Researcher: A tryptophan sits on a strand of our target, a PD-(D/E)XK endonuclease-like domain-containing protein, and several residues of a 77-residue minibinder gather around it.

The target sequence is MNIPEEIIKAIEKHLESKVIKEKPREPNVFWAVDLSRCIQIRNILLEKPELEKLFIEKEKEKARMLTGLAVHKYLSEILSARMDVEVEPKCEKPIKDFILNVKIVGRPDIVLRQDGRLIPVELKAPTRLYSLPRPEHVSQVMIYKWLLDAPTGYLMYFSHRGWRWWEITGFITTEEIRKRILFPKMPLWPGECQRCKLKRYCPKWSRRRR

The starting binder is GMKKSTRKLPKNMKEPVPFKVFDKETGELVARVTVKAVPFYRGPVYVSSSEPADPDIKVKVDFEVKGDDVYVNVYYN

A model of the two together, with the target as the first chain:
Amino acid sequence: MNIPEEIIKAIEKHLESKVIKEKPREPNVFWAVDLSRCIQIRNILLEKPELEKLFIEKEKEKARMLTGLAVHKYLSEILSARMDVEVEPKCEKPIKDFILNVKIVGRPDIVLRQDGRLIPVELKAPTRLYSLPRPEHVSQVMIYKWLLDAPTGYLMYFSHRGWRWWEITGFITTEEIRKRILFPKMPLWPGECQRCKLKRYCPKWSRRRR
Amino acid sequence: GMKKSTRKLPKNMKEPVPFKVFDKETGELVARVTVKAVPFYRGPVYVSSSEPADPDIKVKVDFEVKGDDVYVNVYYN
């Protein structure tokens, strides 16, 4: 194996270690990213965690992940040096009622401290700046605002063609989160099933095709 | 207090909608605002991006639903 192939293998091994979680999903723990897309993905990955690797199976998927990690890391370094921010803080809030005893968890890319308030900022590195913002990204920010009791939140996109940002002033309620757990829509967003890496493992996809 | 400029949003917003806010008394540009409706599981969520005309101008944006109509409120000093 030549030197470039060895370099690519080292990179791929690193990316694979990042996509496979060290700790498995827990039945009573719901991550904001899983609540912000079709919840059937979480249900499948809870039972078969090895399927997470399907999200970076192709070279271009790996390249997109590598680019995203690099941009995120460098932006975090810049912001940590220049602003009062916390990078990737883990945030959580329980939902305990007659039916549910669960924990909602998120890891915003950046949390700013401003006027005694915590403000989540999500950083994305898309290939292109069209069709933005994405509903799954808006949902992540809204859940982070709920976790932090934040008055607002920001969603920022950085690419080689420039950047674009959006303020997310809307709120998600505890009842809306409860509904995503108890009475989920599948798919949550238009077009999700067509892009879903787990469709051949999805009972709803098989039924619709029949 | 803050002054307020209100605009009714068009229905069926597939693309971002940019607009300028001018002060009614002075005629001066206050801010450039862009809004967009993002598909969401319970109907669209409205988001904004704003650029004050001057660094000393503070701008806040919120959205108000009245029946089937949606309004954007731009507050400035």

How do they meet?

Modeller: All the structures and outcomes here come from computation, with no experimental test. That tryptophan is W166; the target residues we discuss are all numbered above 130. The binder's P16, T34, K36, V47 and S49 surround it, while S48 pairs backbone to backbone with the target's E167. The binder's loop at 40–42 reaches toward E176 and W189.

Researcher: What does the variant V38A+F63Y do?

Modeller: It is predicted to be damaging. V38, on binder strand 3, rests against the target's P133, P135 and V138, whereas F63, on strand 5, only grazes T169. Alanine would fill less of that nonpolar patch, but the variant cannot be placed reliably, and either substitution could be responsible.

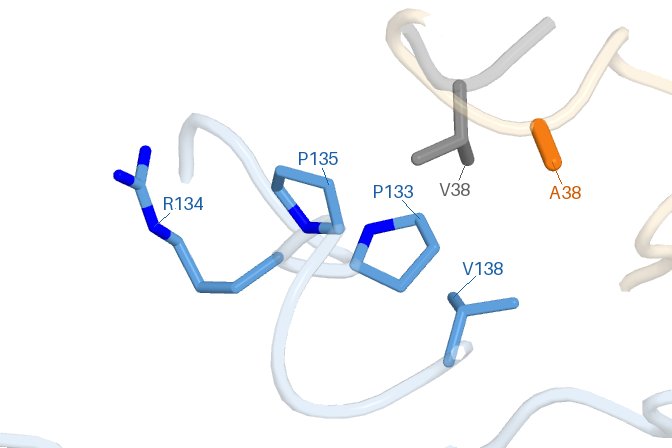
V38A near the target's P133, P135 and V138, with the old side chain gray, the new one orange and target residues blue. Each close-up shows one of several predicted models, with close polar atoms joined by dashes; the discussion ignores those that don't recur across predictions.

Researcher: And P39E+Y41S?

Modeller: This pair is predicted to be advantageous and becomes the baseline. Position 39, on strand 3, still just brushes P135 and W189. In the loop, Y41 lies against E176, R180, K185 and L188, and serine trades those contacts for a hydrogen bond to E176. A smaller polar residue may suit these charged surroundings, though the credit cannot be divided.

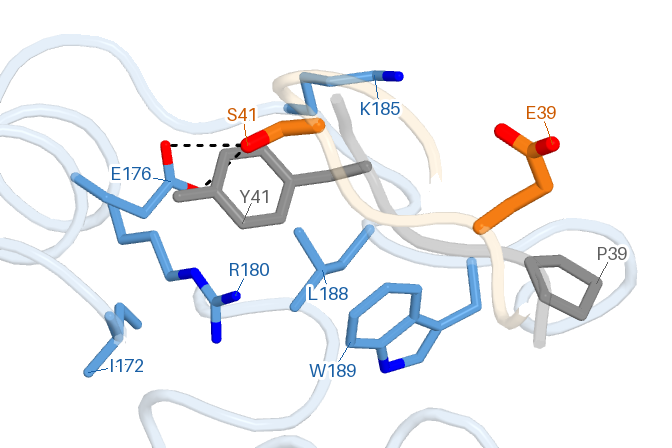
Y41S and P39E with the target's E176, R180, K185, L188 and W189.

Researcher: What about S41E on top of that?

Modeller: The prediction is strongly advantageous, so it is carried forward. Glutamate replaces the hydrogen bond to E176 with a salt bridge to the target's K179. The binder's R42 now forms a salt bridge with E176 and a hydrogen bond to the F171 backbone. Complementary charges plausibly outweigh K36 losing touch with P133.

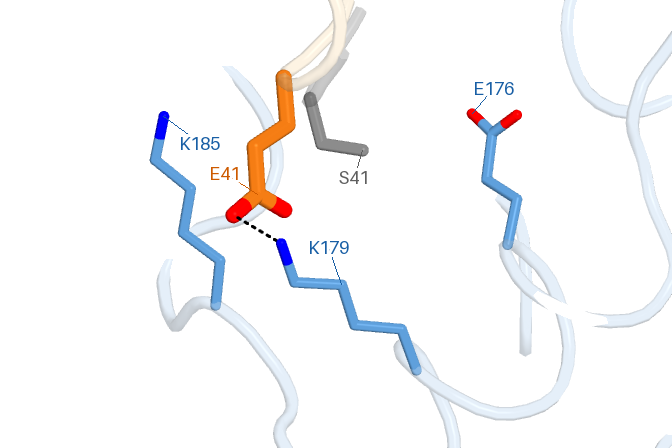
S41E with the target's E176, K179 and K185.

Researcher: How does V47Q+V61L fare?

Modeller: It is predicted to be severely damaging. V47, on strand 4, nestles among the target's P133, V138, W166 and I168, while V61, on strand 5, skims E167 and T169. A polar amide seems ill suited to that hydrophobic pocket, but no dependable binding mode emerges, and leucine may contribute.

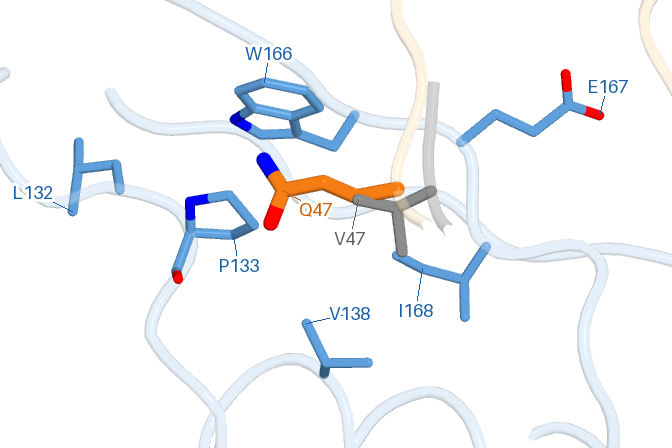
V47Q laid onto the earlier design's pose, among the target's P133, V138, W166 and I168.

Researcher: And N12Y?

Modeller: It is predicted to be tolerated, with essentially no change, and the baseline stays. Neither side chain at this loop position makes lasting contact with the target.

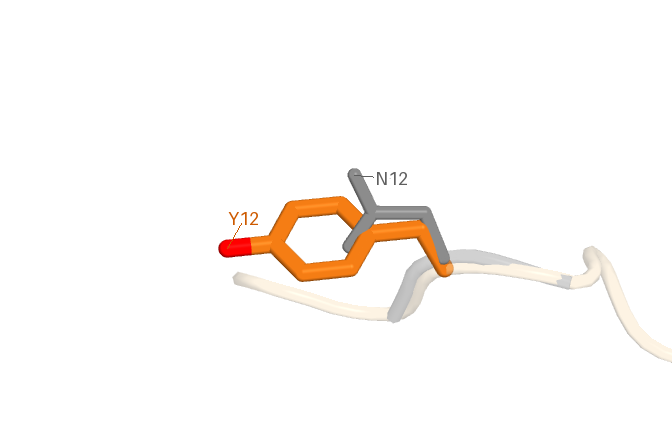
N12Y, with no target residue close enough to be drawn.

Researcher: What happens with S49V?

Modeller: The model predicts a severely damaging effect. On strand 4, S49 hydrogen-bonds to the target's W165 backbone and leans on W166. Valine touches both tryptophans but has no hydroxyl, so the lost hydrogen bond probably matters more than the added nonpolar contact.

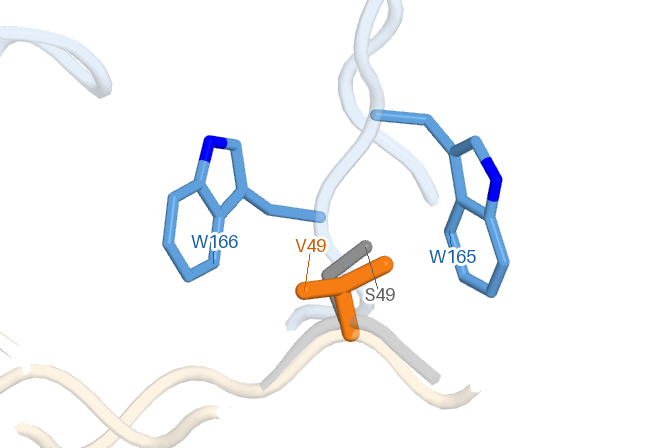
S49V beside the target's W165 and W166.

Researcher: What about R42A+V61T?

Modeller: Together they are predicted to be advantageous, giving a new baseline. Alanine gives up arginine's bonds to E176 and F171 and settles against K185, while T61 grazes the same residues as valine. The binder's V38 gains contact with P133 and E39 with P190, and F40 moves from V138 and M142 to P135. E41 now lies along the target's K185–P190 loop, with a backbone hydrogen bond to L188. This reseating may repay the lost salt bridge.

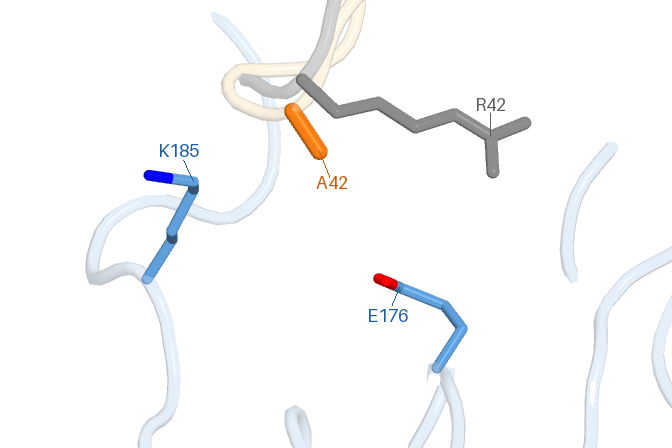
R42A with the target's E176 and K185, the old binder laid onto the new pose.

Researcher: And E41S+T61V?

Modeller: That is predicted to be tolerated, about level with the baseline, which stays. Serine covers less of the target's loop, but keeps the backbone pairing with L188 and hydrogen-bonds to the backbones of P187 and L188, which may compensate. V61 remains marginal to the interface.

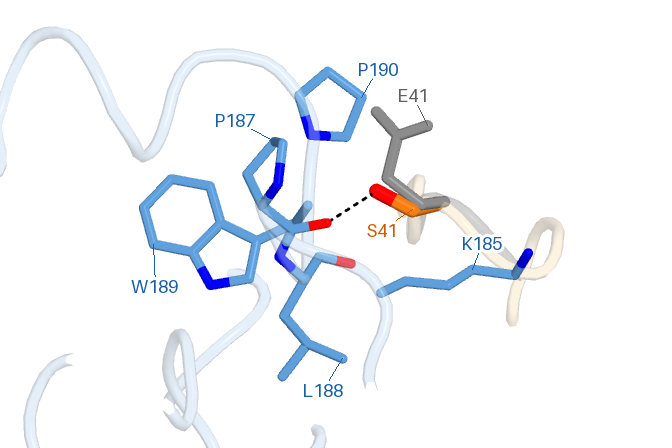
E41S along the target's K185, P187, L188, W189 and P190.

Researcher: How about K58L+F63W?

Modeller: A severely damaging result is predicted. Loop position 58 stays clear of the target either way, while the larger ring at 63 reaches G170. The binder's V38 loses P133 and V138, E39 loses P190, and F40 returns to V138 and M142. Tryptophan may nudge the binder out of place, although leucine's part is unresolved.

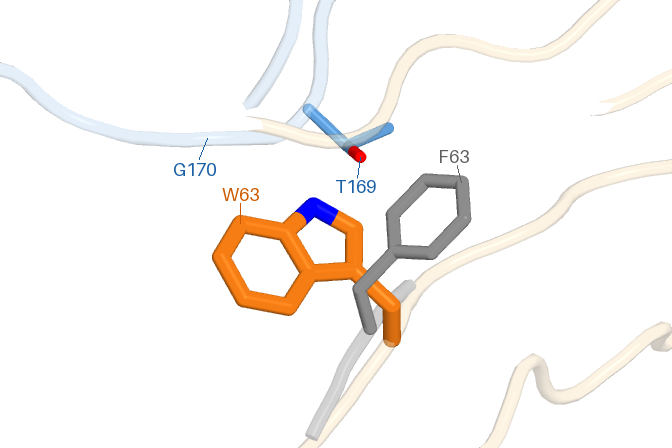
F63W near the target's T169 and G170.

Researcher: What does T61V do alone?

Modeller: It is predicted to be damaging. Both side chains only skim E167 and T169, so local contacts do not explain why. Elsewhere, the binder's K36 loses its hydrogen bond to the L132 backbone, and V38 loses P133 and V138. Threonine may help indirectly, although valine is tolerated alongside S41.

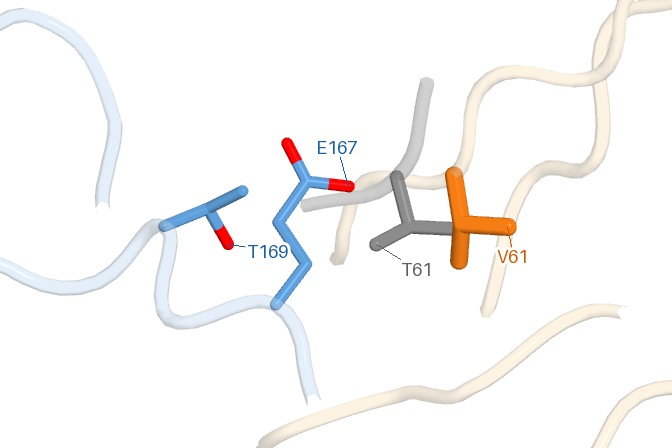
T61V near the target's E167 and T169.

Researcher: And E39D?

Modeller: It is predicted to be severely damaging. Glutamate rests against the target's P190, whereas aspartate, one methylene shorter, merely brushes W189. The binder's E41 also loses P187, and V38 loses P133 and V138. With charge unchanged, reach looks like the important property.

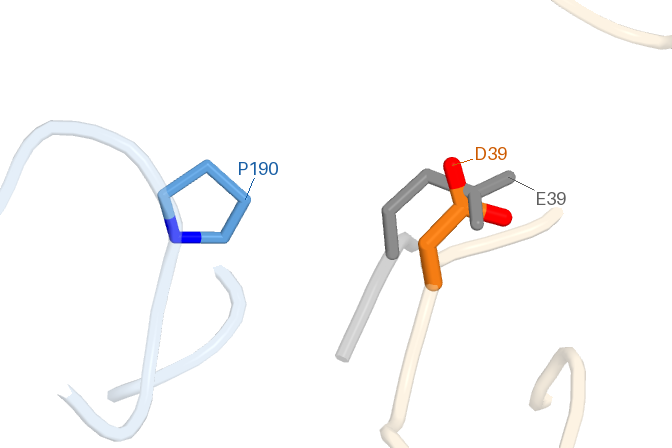
E39D beside the target's P190.

Researcher: What comes of E41D+F63G?

Modeller: The prediction is severely damaging, and the binder's placement becomes uncertain. Aspartate might not match E41's fit along the target's loop, and glycine removes a large side chain from strand 5, possibly weakening the fold. Length alone is a poor explanation at 41, since the smaller serine can be accommodated.

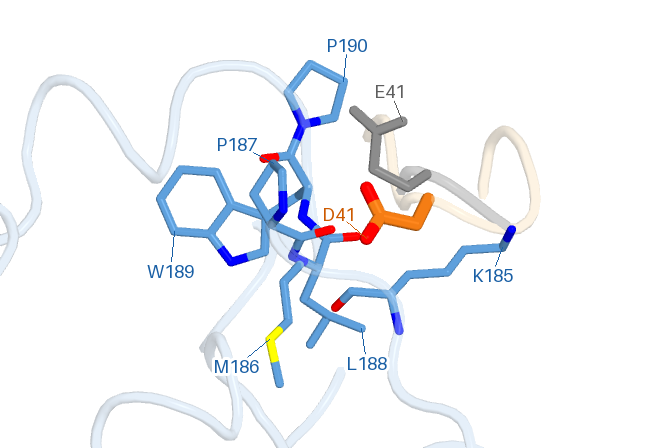
E41D laid onto the earlier design's pose, along the target's K185–P190 loop.

Researcher: And E41Y+A42S?

Modeller: This variant is predicted to be severely damaging. Of glutamate's contacts, tyrosine keeps only K185, and the backbone bond to L188 disappears. S42 leaves K185 and hardly reaches E176. Together they seem to loosen the hold on the target's loop.

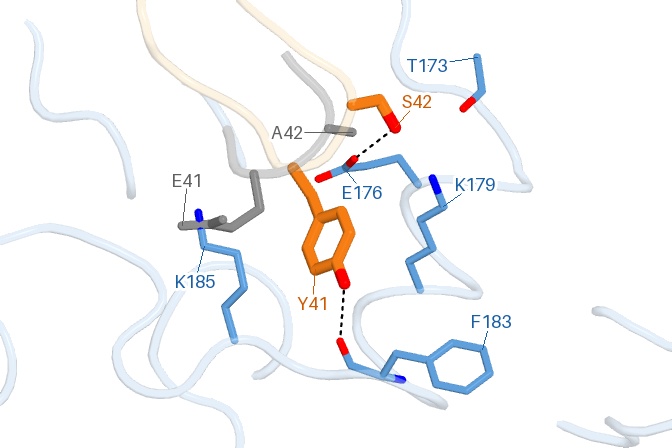
E41Y and A42S near the target's E176, K179 and K185, the old binder laid onto the new pose.

Researcher: What about E41Y+T61V?

Modeller: The predicted effect is severely damaging. Tyrosine lies against E176, R180, K185 and L188 and hydrogen-bonds to the K185 backbone, but loses the pairing with L188. V61 just grazes T169. Since T61V costs less alone and is tolerated with serine at 41, the ring probably adds to the harm.

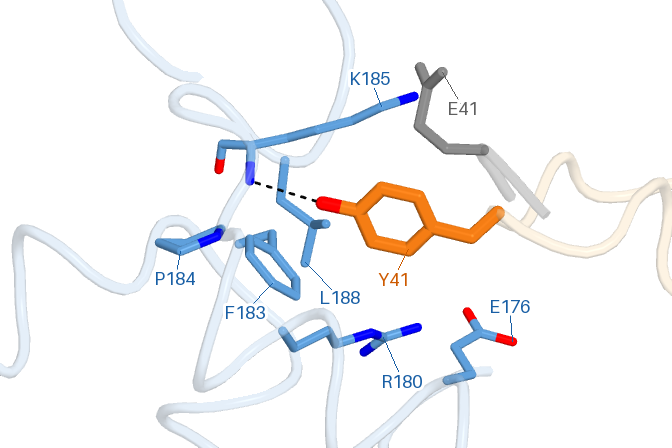
E41Y near the target's E176, R180, K185 and L188, the old binder laid onto the new pose.

Researcher: How does V47Y+F63Y come out?

Modeller: It is predicted to be severely damaging, with no trustworthy arrangement of the complex. Tyrosine may be too large for valine's pocket beside the target's W166, though the hydroxyl added at 63 could also matter.

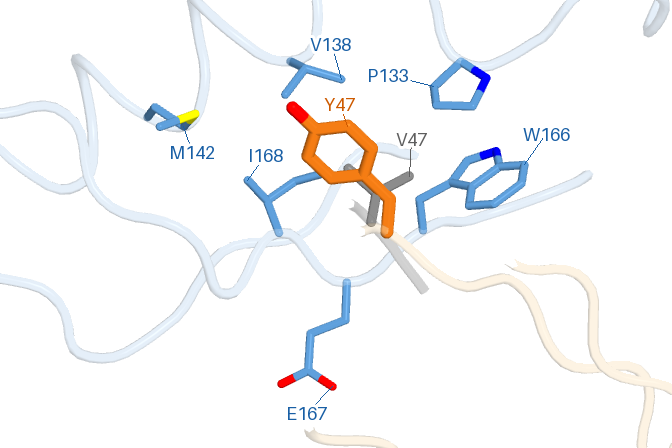
V47Y among the target's P133, V138, M142, W166 and I168.

Researcher: And V47F+S50V?

Modeller: The model rates this severely damaging and cannot settle on a pose. S50, on strand 4, only brushes the target's W165, so crowding at 47 is the likelier cause. Phenylalanine is hydrophobic like valine, but much bulkier.

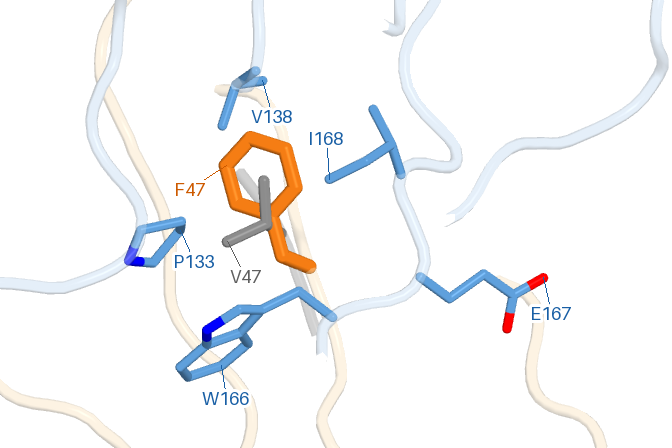
V47F among the target's P133, V138, W166 and I168.

Researcher: What does E41Y+A42R do?

Modeller: It is predicted to be severely damaging. Arginine regains its bonds to E176 and F171, and tyrosine hydrogen-bonds to R180. Yet both leave K185, the backbone pairing with L188 goes, and the binder's V47 loses V138. The added polar bonds apparently cannot replace that fit.

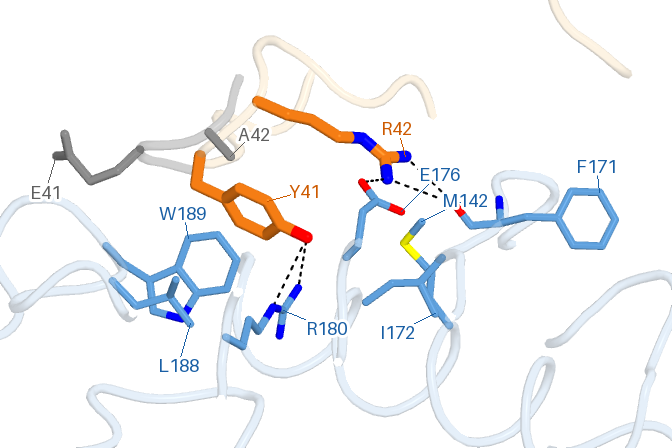
E41Y and A42R with the target's F171, E176, R180, L188 and W189.

Researcher: And F40L+V47F?

Modeller: The pair is predicted to be severely damaging, leaving the binding mode unclear. The binder's F40 lies against P135, S139 and W189, and leucine offers less surface there. Phenylalanine may also overfill the pocket at 47, so leucine's own effect is unknown.

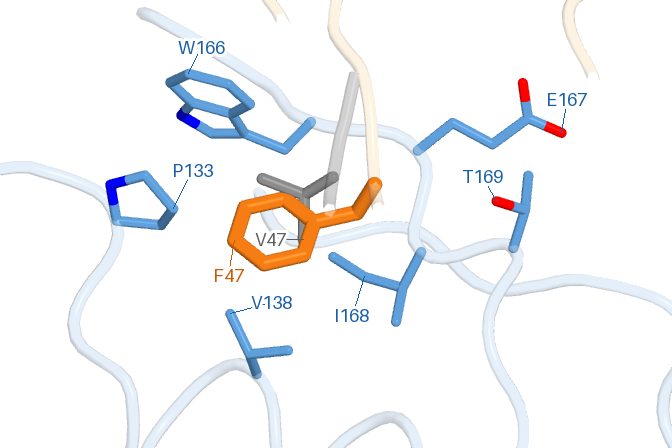
V47F beside the target's P133, V138, W166, I168 and T169.

Researcher: Which design is best overall?

Modeller: The baseline carrying P39E+Y41E+R42A+V61T is predicted to be strongly advantageous over the start, with a confidently modelled interface.

Its sequence is GMKKSTRKLPKNMKEPVPFKVFDKETGELVARVTVKAVEFEAGPVYVSSSEPADPDIKVKTDFEVKGDDVYVNVYYN

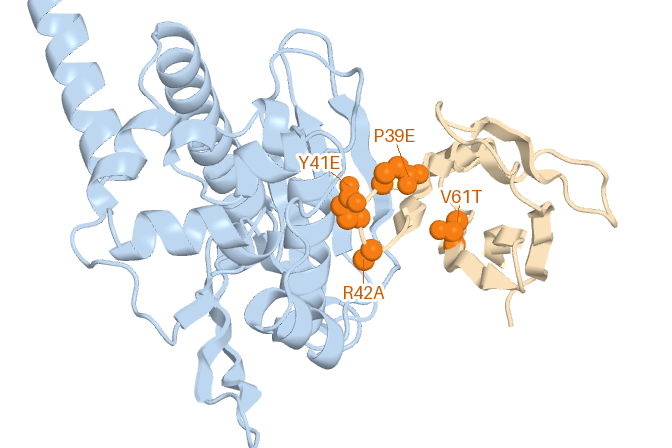
The whole final complex, with the target pale blue, the binder pale orange and side chains that differ from the start as orange spheres.

Researcher: So what does this target want from a binder?

Modeller: The predictions favor strand pairing between the binder's S48 and the target's E167, with a serine hydroxyl at 49 for the W165 backbone. T34 and K36 flank W166, compact valines at 38 and 47 fit the hydrophobic surface around P133 and V138, and F40 meets W189. Along the target's K185–P190 loop, they favor glutamate's reach at 39 and backbone pairing from 41, using glutamate or, in one combination, serine. Alanine at 42 with threonine at 61 suits that arrangement.

They argue against aspartate at 39, valine at 49 and, in this arrangement, tyrosine at 41. Larger residues at 47 and replacements for F63 also look unfavorable, although those appear only alongside other substitutions.